Interface mutations in a minibinder against tRNA pseudouridine synthase B

The target was bacterial tRNA pseudouridine synthase B, an enzyme that converts a uridine in tRNA to pseudouridine. The site was a surface of strands and adjoining loops that mixed hydrophobic, polar and charged side chains.

Target sequence: MDGILPVYKPVGMTSFDVIRAFKRTVVPDYKIGHGGTLDPFAEGLLLLLLGKATKQMNTLMALPKTYQAMAVLGARSDTLDRTGKIEQCGGVIVSQNQIEVVAKDFVGEIEQKIPEYSAAKVNGVPRYKLAREGKVQVQKSKLVTIYNLEIINSNYLNNRSIVEFEATVSSGTYIRQLSYDLFRTLGVESYLETLMRTQIGNYTMGNCAQVTDFETEEWKGKVKLLLLPVRDE

Starting 80-residue binder: LEVFRQARRTNREFFSVIRNNPVLTDANIAEVERLLRKAEALVRESEVYGGAEAERQREEARRDVFRMQFFLKRVDRLRQ

Modelled complex:
């Protein structure tokens, strides 16, 4: 079987867990990969690459990505997201207009700090492993492109200041770091509460397979209907 | 088609409630939950219409519904 399968990755699973779930029921005689990792805390669009489509892995991983995210203001996290150690920093009041003004300065090429809790490696060791061991790390950064950064809303709910935004970014951009840097420009501590990838290049969340579907007898027929063609080389 | 105009209007109403209420109350959340259910019903109603233009507008309405669902999913997490 050859093709690209859009899958909705739920929160809590690794990208590999999704492949493992698929393999458990479909019992493939072909190679399977994915077109770009999503962290366990994140959810949304994951492209499974079946058979010949695995040859396009690097091309798909290099595509721009679109995310929807929600930040919580007035607290910090060592992982920059809700899975870390959360420290409250006091009340915060910023208007959506203040955030939108600052957000415009992020559109374009920027230099982004690589998060301490990431899969990027230092001397062959993933940075998240070094950070968990409490080791001081050499600060690294990279050039990324923010194609669009839109503030969707800013609200106060249940004694929390929350901001929802959408970002379209170049490959390898860390949304946790983008969000942190955005609010630090306003002098505000924050962390990312949710993250959802909604688009990879021109692939959208239109007819995503659900991981729960992989366990159904209907899935064997449905998988062929959901496959997208392998792009021409 | 009128069903797609209603879907777009419902989406605008949903996010207008959120934007116009910087402090979100339980009444605000109940109203946007009602608007989500209305939008979902409009998408289902639209399925009787065929053709490329109808499908394009239906897909747009589905994306709007998904954004509403995602917002409320996050609200539920924060309220717990």
């Amino acid at each position: 079987m050859d093709g690209i399968l859009p899958v909705y990755k739920p929160v809590g699973m690794t990208s590999f867990d999704v492949i493992r779930a698929f393999k458990r029921t479909v019992v493939p005689d072909y190679k399977i990969g994915h077109g770009g990792t999503l962290d366990p805390f994140a959810e949304g669009l994951l492209l499974l690459l079946l058979g010949k489509a695995t040859k396009q892995m690097n091309t798909l991983m290099a595509l721009p990505k679109t995310y929807q995210a929600m930040a919580v203001l007035g607290a910090r996290s060592d992982t920059l997201d809700r899975t870390g150690k959360i420290e409250q920093c006091g009340g915060v009041i910023v208007s959506q207009n203040q955030i939108e003004v600052v957000a415009k300065d992020f559109v374009g090429e920027i230099e982004q700090k690589i998060p301490e809790y990431s899969a990027a490696k230092v001397n062959g060791v993933p940075r998240y492993k070094l950070a968990r061991e409490g080791k001081v790390q050499v600060q690294k950064s990279k050039l990324v492109t923010i194609y669009n950064l839109e503030i969707i809303n800013s609200n106060y709910l249940n004694n929390r200041s929350i901001v929802e935004f959408e970002a379209t970014v170049s490959s390898g951009t860390y949304i946790r770091q983008l969000s942190y840097d955005l609010f630090r420009t306003l002098g505000v501590e924050s962390y990312l509460e949710t993250l959802m990838r909604t688009q990879i290049g021109n692939y959208t969340m239109g007819n995503c397979a659900q991981v729960t579907d992989f366990e159904t007898e209907e899935w064997k027929g449905k998988v062929k209907l959901l496959l997208l063609p392998v792009r021409d080389e | 088609l009128e069903v797609f105009r209603q879907a777009r209007r419902t989406n605008r109403e949903f996010f207008s409630v959120i934007r116009n209420n910087p402090v979100l109350t339980d009444a605000n959340i109940a109203e946007v939950e009602r608007l989500l259910r209305k939008a979902e019903a409009l998408v289902r109603e639209s399925e009787v219409y065929g053709g490329a233009e109808a499908e394009r507008q239906r897909e747009e309405a589905r994306r709007d519904v998904f954004r509403m669902q995602f917002f409320l999913k996050r609200v539920d997490r924060l309220r717990q």

Structures and outcomes alike were computed, not measured, so all effects on binding are at best plausible predictions. The starting binder met the target through helix 3, the end of helix 1 and the loop after that helix. Each design was made from and compared with the baseline, the best design up to that point.

1. L78E was inferior by the score. In helix 3, L78 had rested against target I162, R160 and E193, with a backbone hydrogen bond to target N158. The glutamate variant could not be placed reliably on the target. A carboxylate probably suited neither the hydrophobic isoleucine nor the nearby target glutamate.

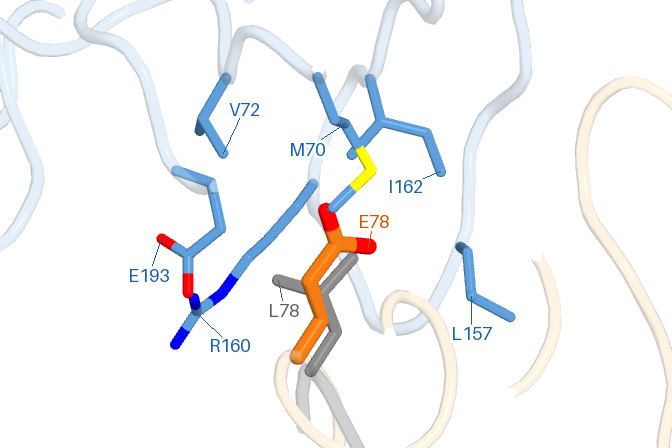
L78E laid onto the baseline pose, with the old side chain in gray, the new one in orange and target residues, including R160, I162 and E193, in blue. In every panel, a dashed line is a polar contact in that particular model; some don't hold up in repeat predictions, and the text doesn't count them.

2. N21M, in the loop after helix 1, was also inferior. N21 had made a backbone hydrogen bond to target N155, and with methionine the binder's position became uncertain. A backbone contact does not itself explain a side-chain preference, although asparagine may have supported the shape of the loop.

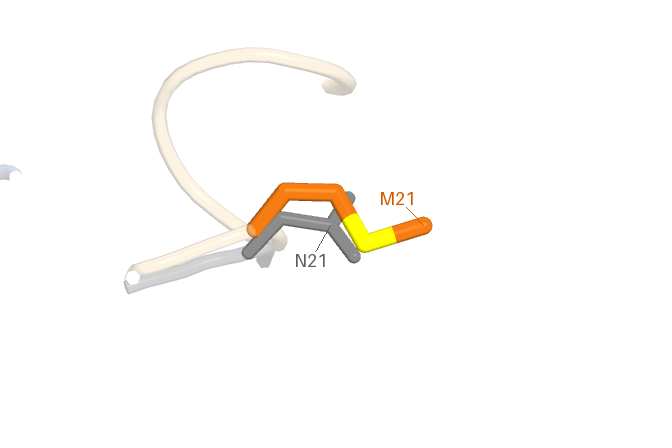
N21M, with no target residue near enough to be drawn.

3. K73Q with R77K scored about level with the baseline and was not kept. Binder K73 had formed a salt bridge with target E43, while binder R77 lay near the like charge of target R82. Neither replacement in helix 3 held a steady contact, and binder R74 lost its hydrogen bond to target T194. Lost attraction and relieved repulsion may have cancelled, or both may have mattered little.

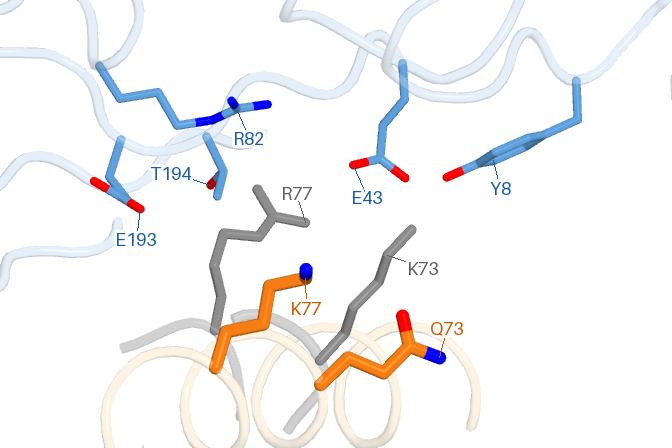
K73Q and R77K near target E43, R82, E193 and T194.

4. L24T with K73H gave an inferior design. Loop residue L24 had lain against target N155 and shared a backbone-to-backbone hydrogen bond with target Y156, while binder K73 had paired with target E43. No dependable complex was predicted. Because design 3 had tolerated losing that salt bridge, the shorter, more polar threonine was the likelier cause, though neither mutation was tested alone.

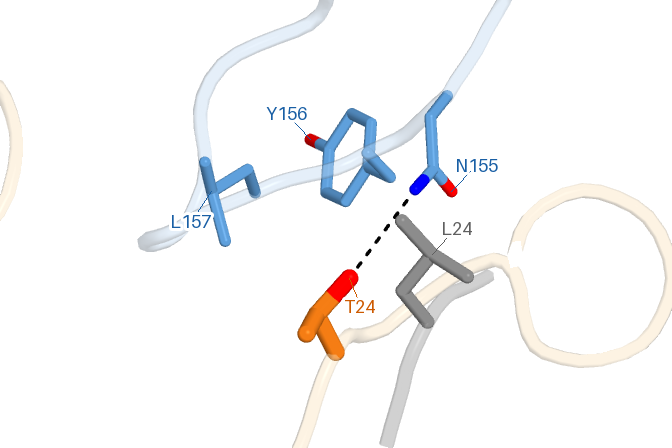
L24T beside target N155, Y156 and L157.

5. R79Q left the score essentially unchanged, and the baseline stayed. Near the end of helix 3, the arginine had leaned on target N158, which glutamine only grazed. That contact and the positive charge apparently contributed little.

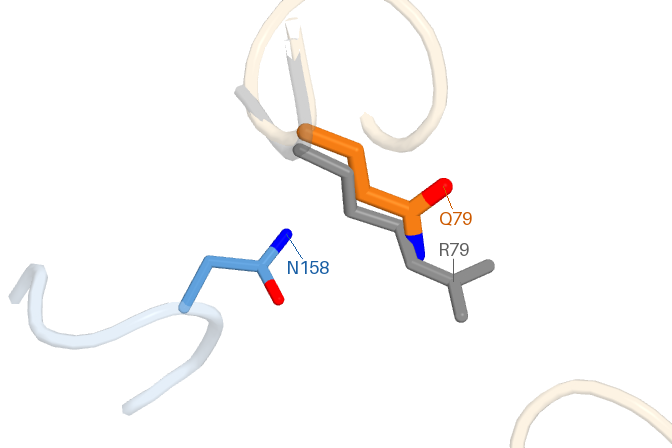
R79Q beside target N158.

6. L24W with F70M was inferior by the score. Binder L24 had held the loop against target N155 and Y156, and F70 in helix 3 had covered target E43, Q68 and M196. The variant had no well-defined placement. Tryptophan may have crowded the loop, or flexible methionine may have replaced the flat ring poorly, but the effects could not be separated.

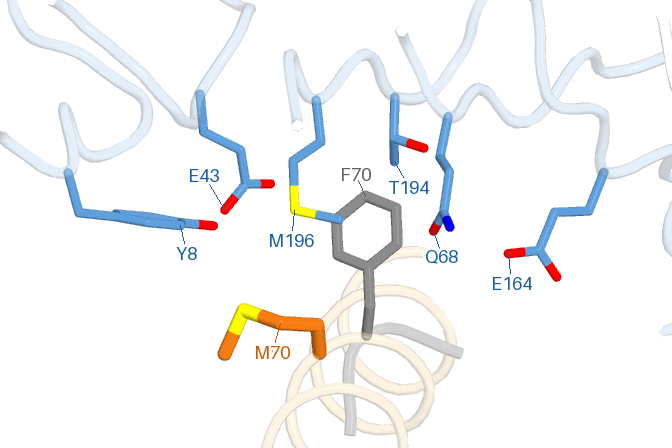
F70M among target residues including E43, Q68 and M196.

7. N21S with L78Y proved inferior to the baseline. Binder N21 had bonded through its backbone to target N155, and binder L78 had fitted against target R160, I162 and E193. The new complex was too uncertain for contacts to be assigned. Both positions had already been sensitive to single mutations, so either the small serine or the bulky tyrosine could have been responsible.

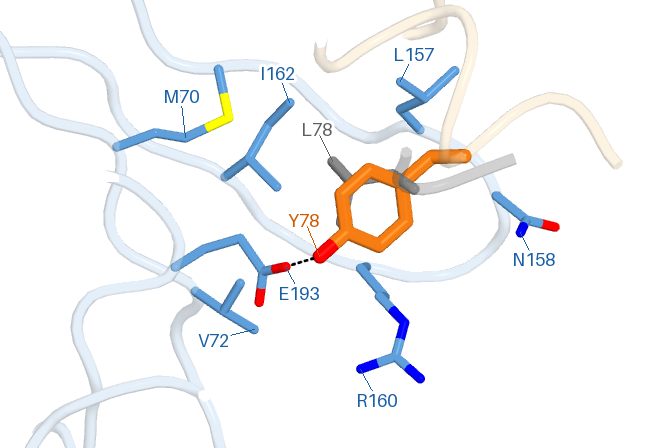
L78Y among target residues including L157, R160, I162 and E193.

8. L78D was inferior as well. The leucine's packing against target R160, I162 and E193 gave way to an unresolved binding mode. Two acids of different length had now fared alike, which suggested that this patch favored a nonpolar side chain over a negative one.

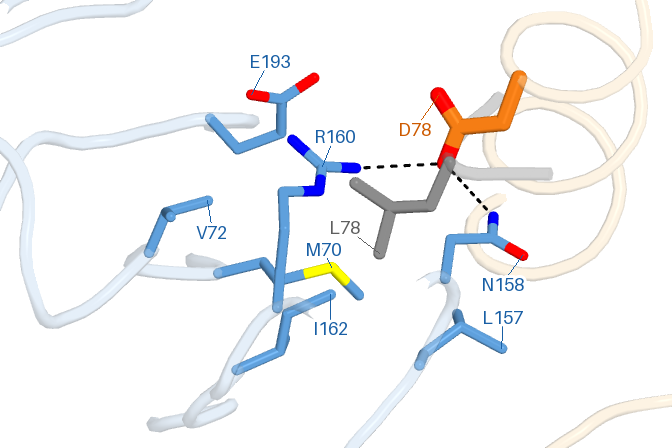
L78D with target M70, V72, L157, N158, R160, I162 and E193.

9. R79N was comparable to the baseline by the score and was not carried forward. Asparagine hydrogen-bonded to target N158, where arginine had only packed. Binder R77 gained a salt bridge with target E43, while binder R74 lost its hydrogen bond to target T194. This exchange of polar contacts brought no clear net benefit.

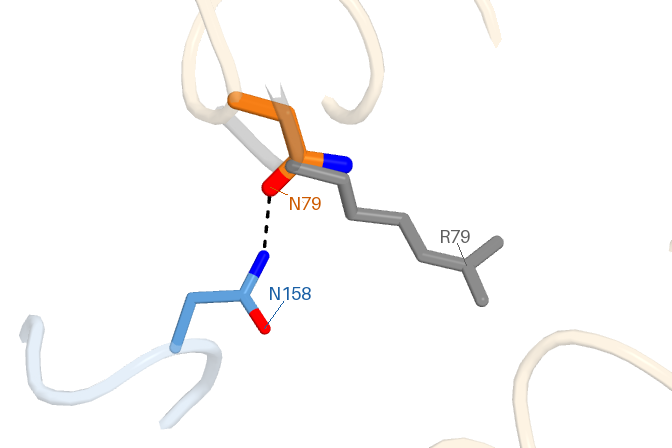
R79N next to target N158.

10. L24M yielded an inferior score. Leucine had contacted target N155 and Y156, whereas the methionine variant found no reliable position. Since methionine is also nonpolar and similar in size, the loop probably depended on leucine's particular branched shape, a reading consistent with the threonine and tryptophan designs.

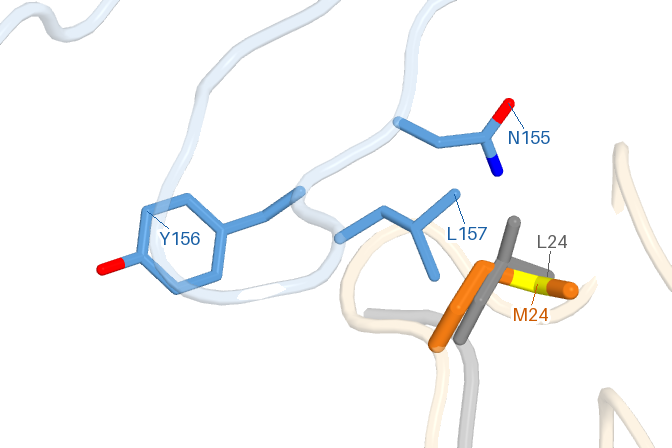
L24M alongside target N155, Y156 and L157.

11. F66Y was far superior by the score and became the baseline. The ring in helix 3 kept its packing against target Y8 and M205, and the tyrosine added a hydrogen bond to target Q210. Nearby, binder E59 came against target N207, and binder R62 contacted target G206 and hydrogen-bonded to its backbone. The hydroxyl seemed to reach a polar partner at the edge of the hydrophobic patch, perhaps settling this part of the helix onto the target loop.

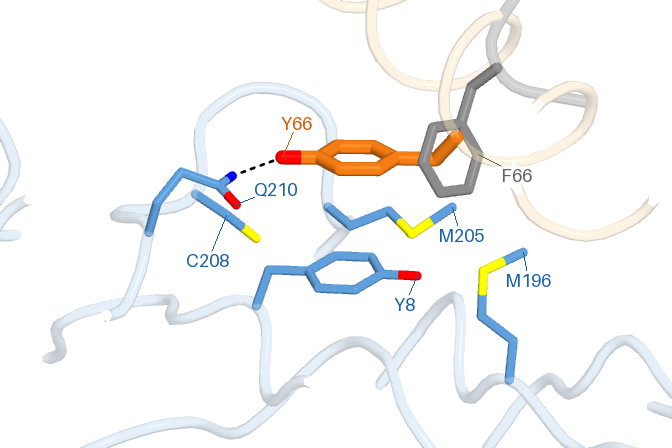
F66Y with target Y8, M196, M205, C208 and Q210.

12. F15H with N21R was inferior to the new baseline. In helix 1, F15 had only brushed target E164, and histidine made no lasting contact. Binder R21 retained the backbone hydrogen bond to target N155, but binder R63 lost its hydrogen bond to target T204. These small changes did not reveal which mutation was responsible.

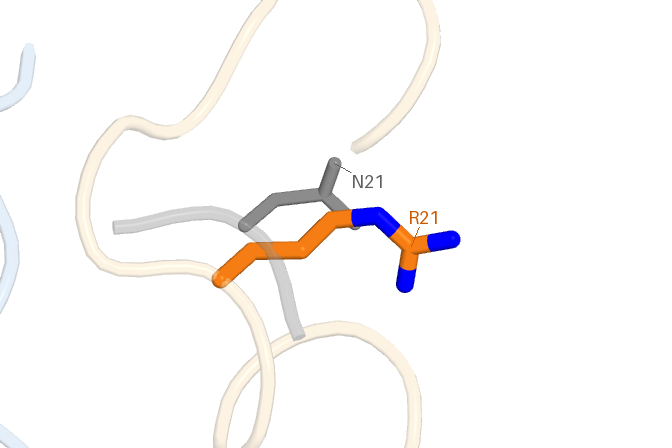
N21R, with no target residue within drawing range.

13. F15R alone was inferior by the score. The phenylalanine's marginal contact with target E164 disappeared, and arginine found no steady partner despite its complementary charge. An aromatic side chain had apparently been given up with nothing gained in return.

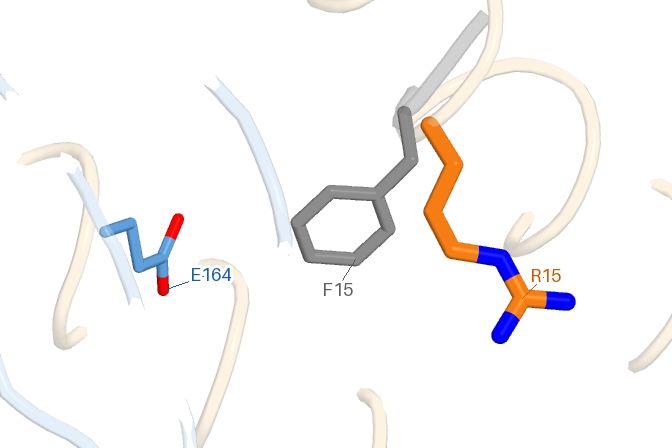
F15R near target E164.

14. F15R with R63D was superior, and both mutations entered the baseline. This time binder R15 formed a salt bridge with target E164. In helix 3, R63 had hydrogen-bonded to target T204 and touched target M205 and G206, whereas D63 kept only the methionine contact. Binder R67 gained packing against target T198, as did binder L78 against target V72. Comparison with design 13 showed that R63D helped when R15 was present, possibly by letting the binder shift enough for the salt bridge to form. R63D was not tested alone.

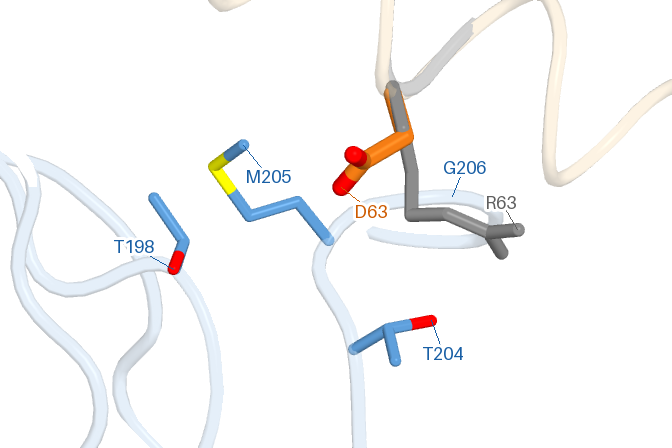
R63D near target T198, T204, M205 and G206.

15. R74G was superior by the score and was kept. In the baseline, this helix 3 arginine had a salt bridge with target E43, packing against target M70 and T194, and a hydrogen bond to the latter, but it also lay near positively charged target R82. Glycine made only glancing contact with target M70, E193 and T194. Binder R77 now packed against target R82 and E193, and binder L78 against target L157. Binder R67 lost its packing with target Q68, and binder L78 and R79 lost their backbone hydrogen bonds to target N158. Removing bulk and a repulsive charge may have let the helix seat better, outweighing these losses and glycine's usual cost to helix stability.

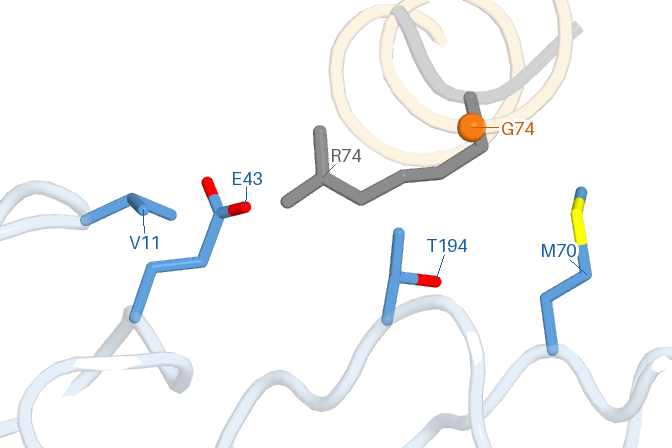
R74G with target V11, E43, M70 and T194.

Design 15 was the best overall, carrying F15R, R63D, F66Y and R74G. It was far superior to the start by the score, and its interface was predicted with confidence.

Final sequence: LEVFRQARRTNREFRSVIRNNPVLTDANIAEVERLLRKAEALVRESEVYGGAEAERQREEARDDVYRMQFFLKGVDRLRQ

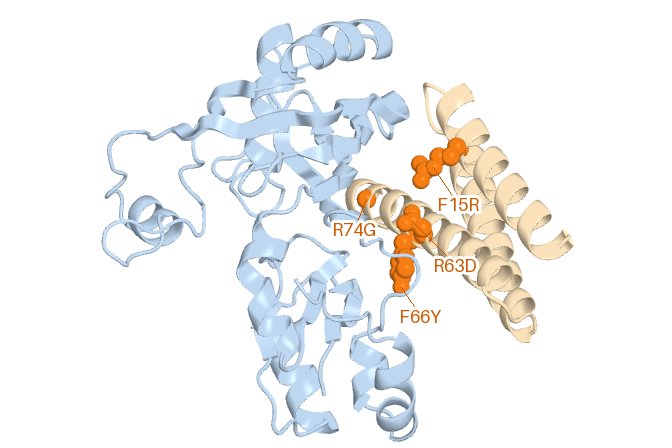
The final complex, with the target in pale blue, the binder in pale orange and the side chains that differ from the start as orange spheres.

The predictions favored an interface carried by helix 3 and the loop after helix 1. The clearest preference was for tyrosine at binder position 66, combining ring packing against target Y8 and M205 with a hydrogen bond to target Q210. Binder F70 lay over the patch around target M196, and binder L78 supplied an aliphatic side chain for target V72 and L157. In the loop, binder N21 and L24 were preferred to every replacement tried, with backbone hydrogen bonds to target N155 and Y156.

Charge preferences depended on context. Arginine at binder position 15, facing target E164, was favored only alongside D63, and in that background glycine was preferred to arginine at position 74, near target R82. Binder positions 73, 77 and 79 tolerated some polar substitutions without gain. The predictions argued against acids at position 78 and against altering loop positions 21 and 24, even by a swap as mild as leucine to methionine.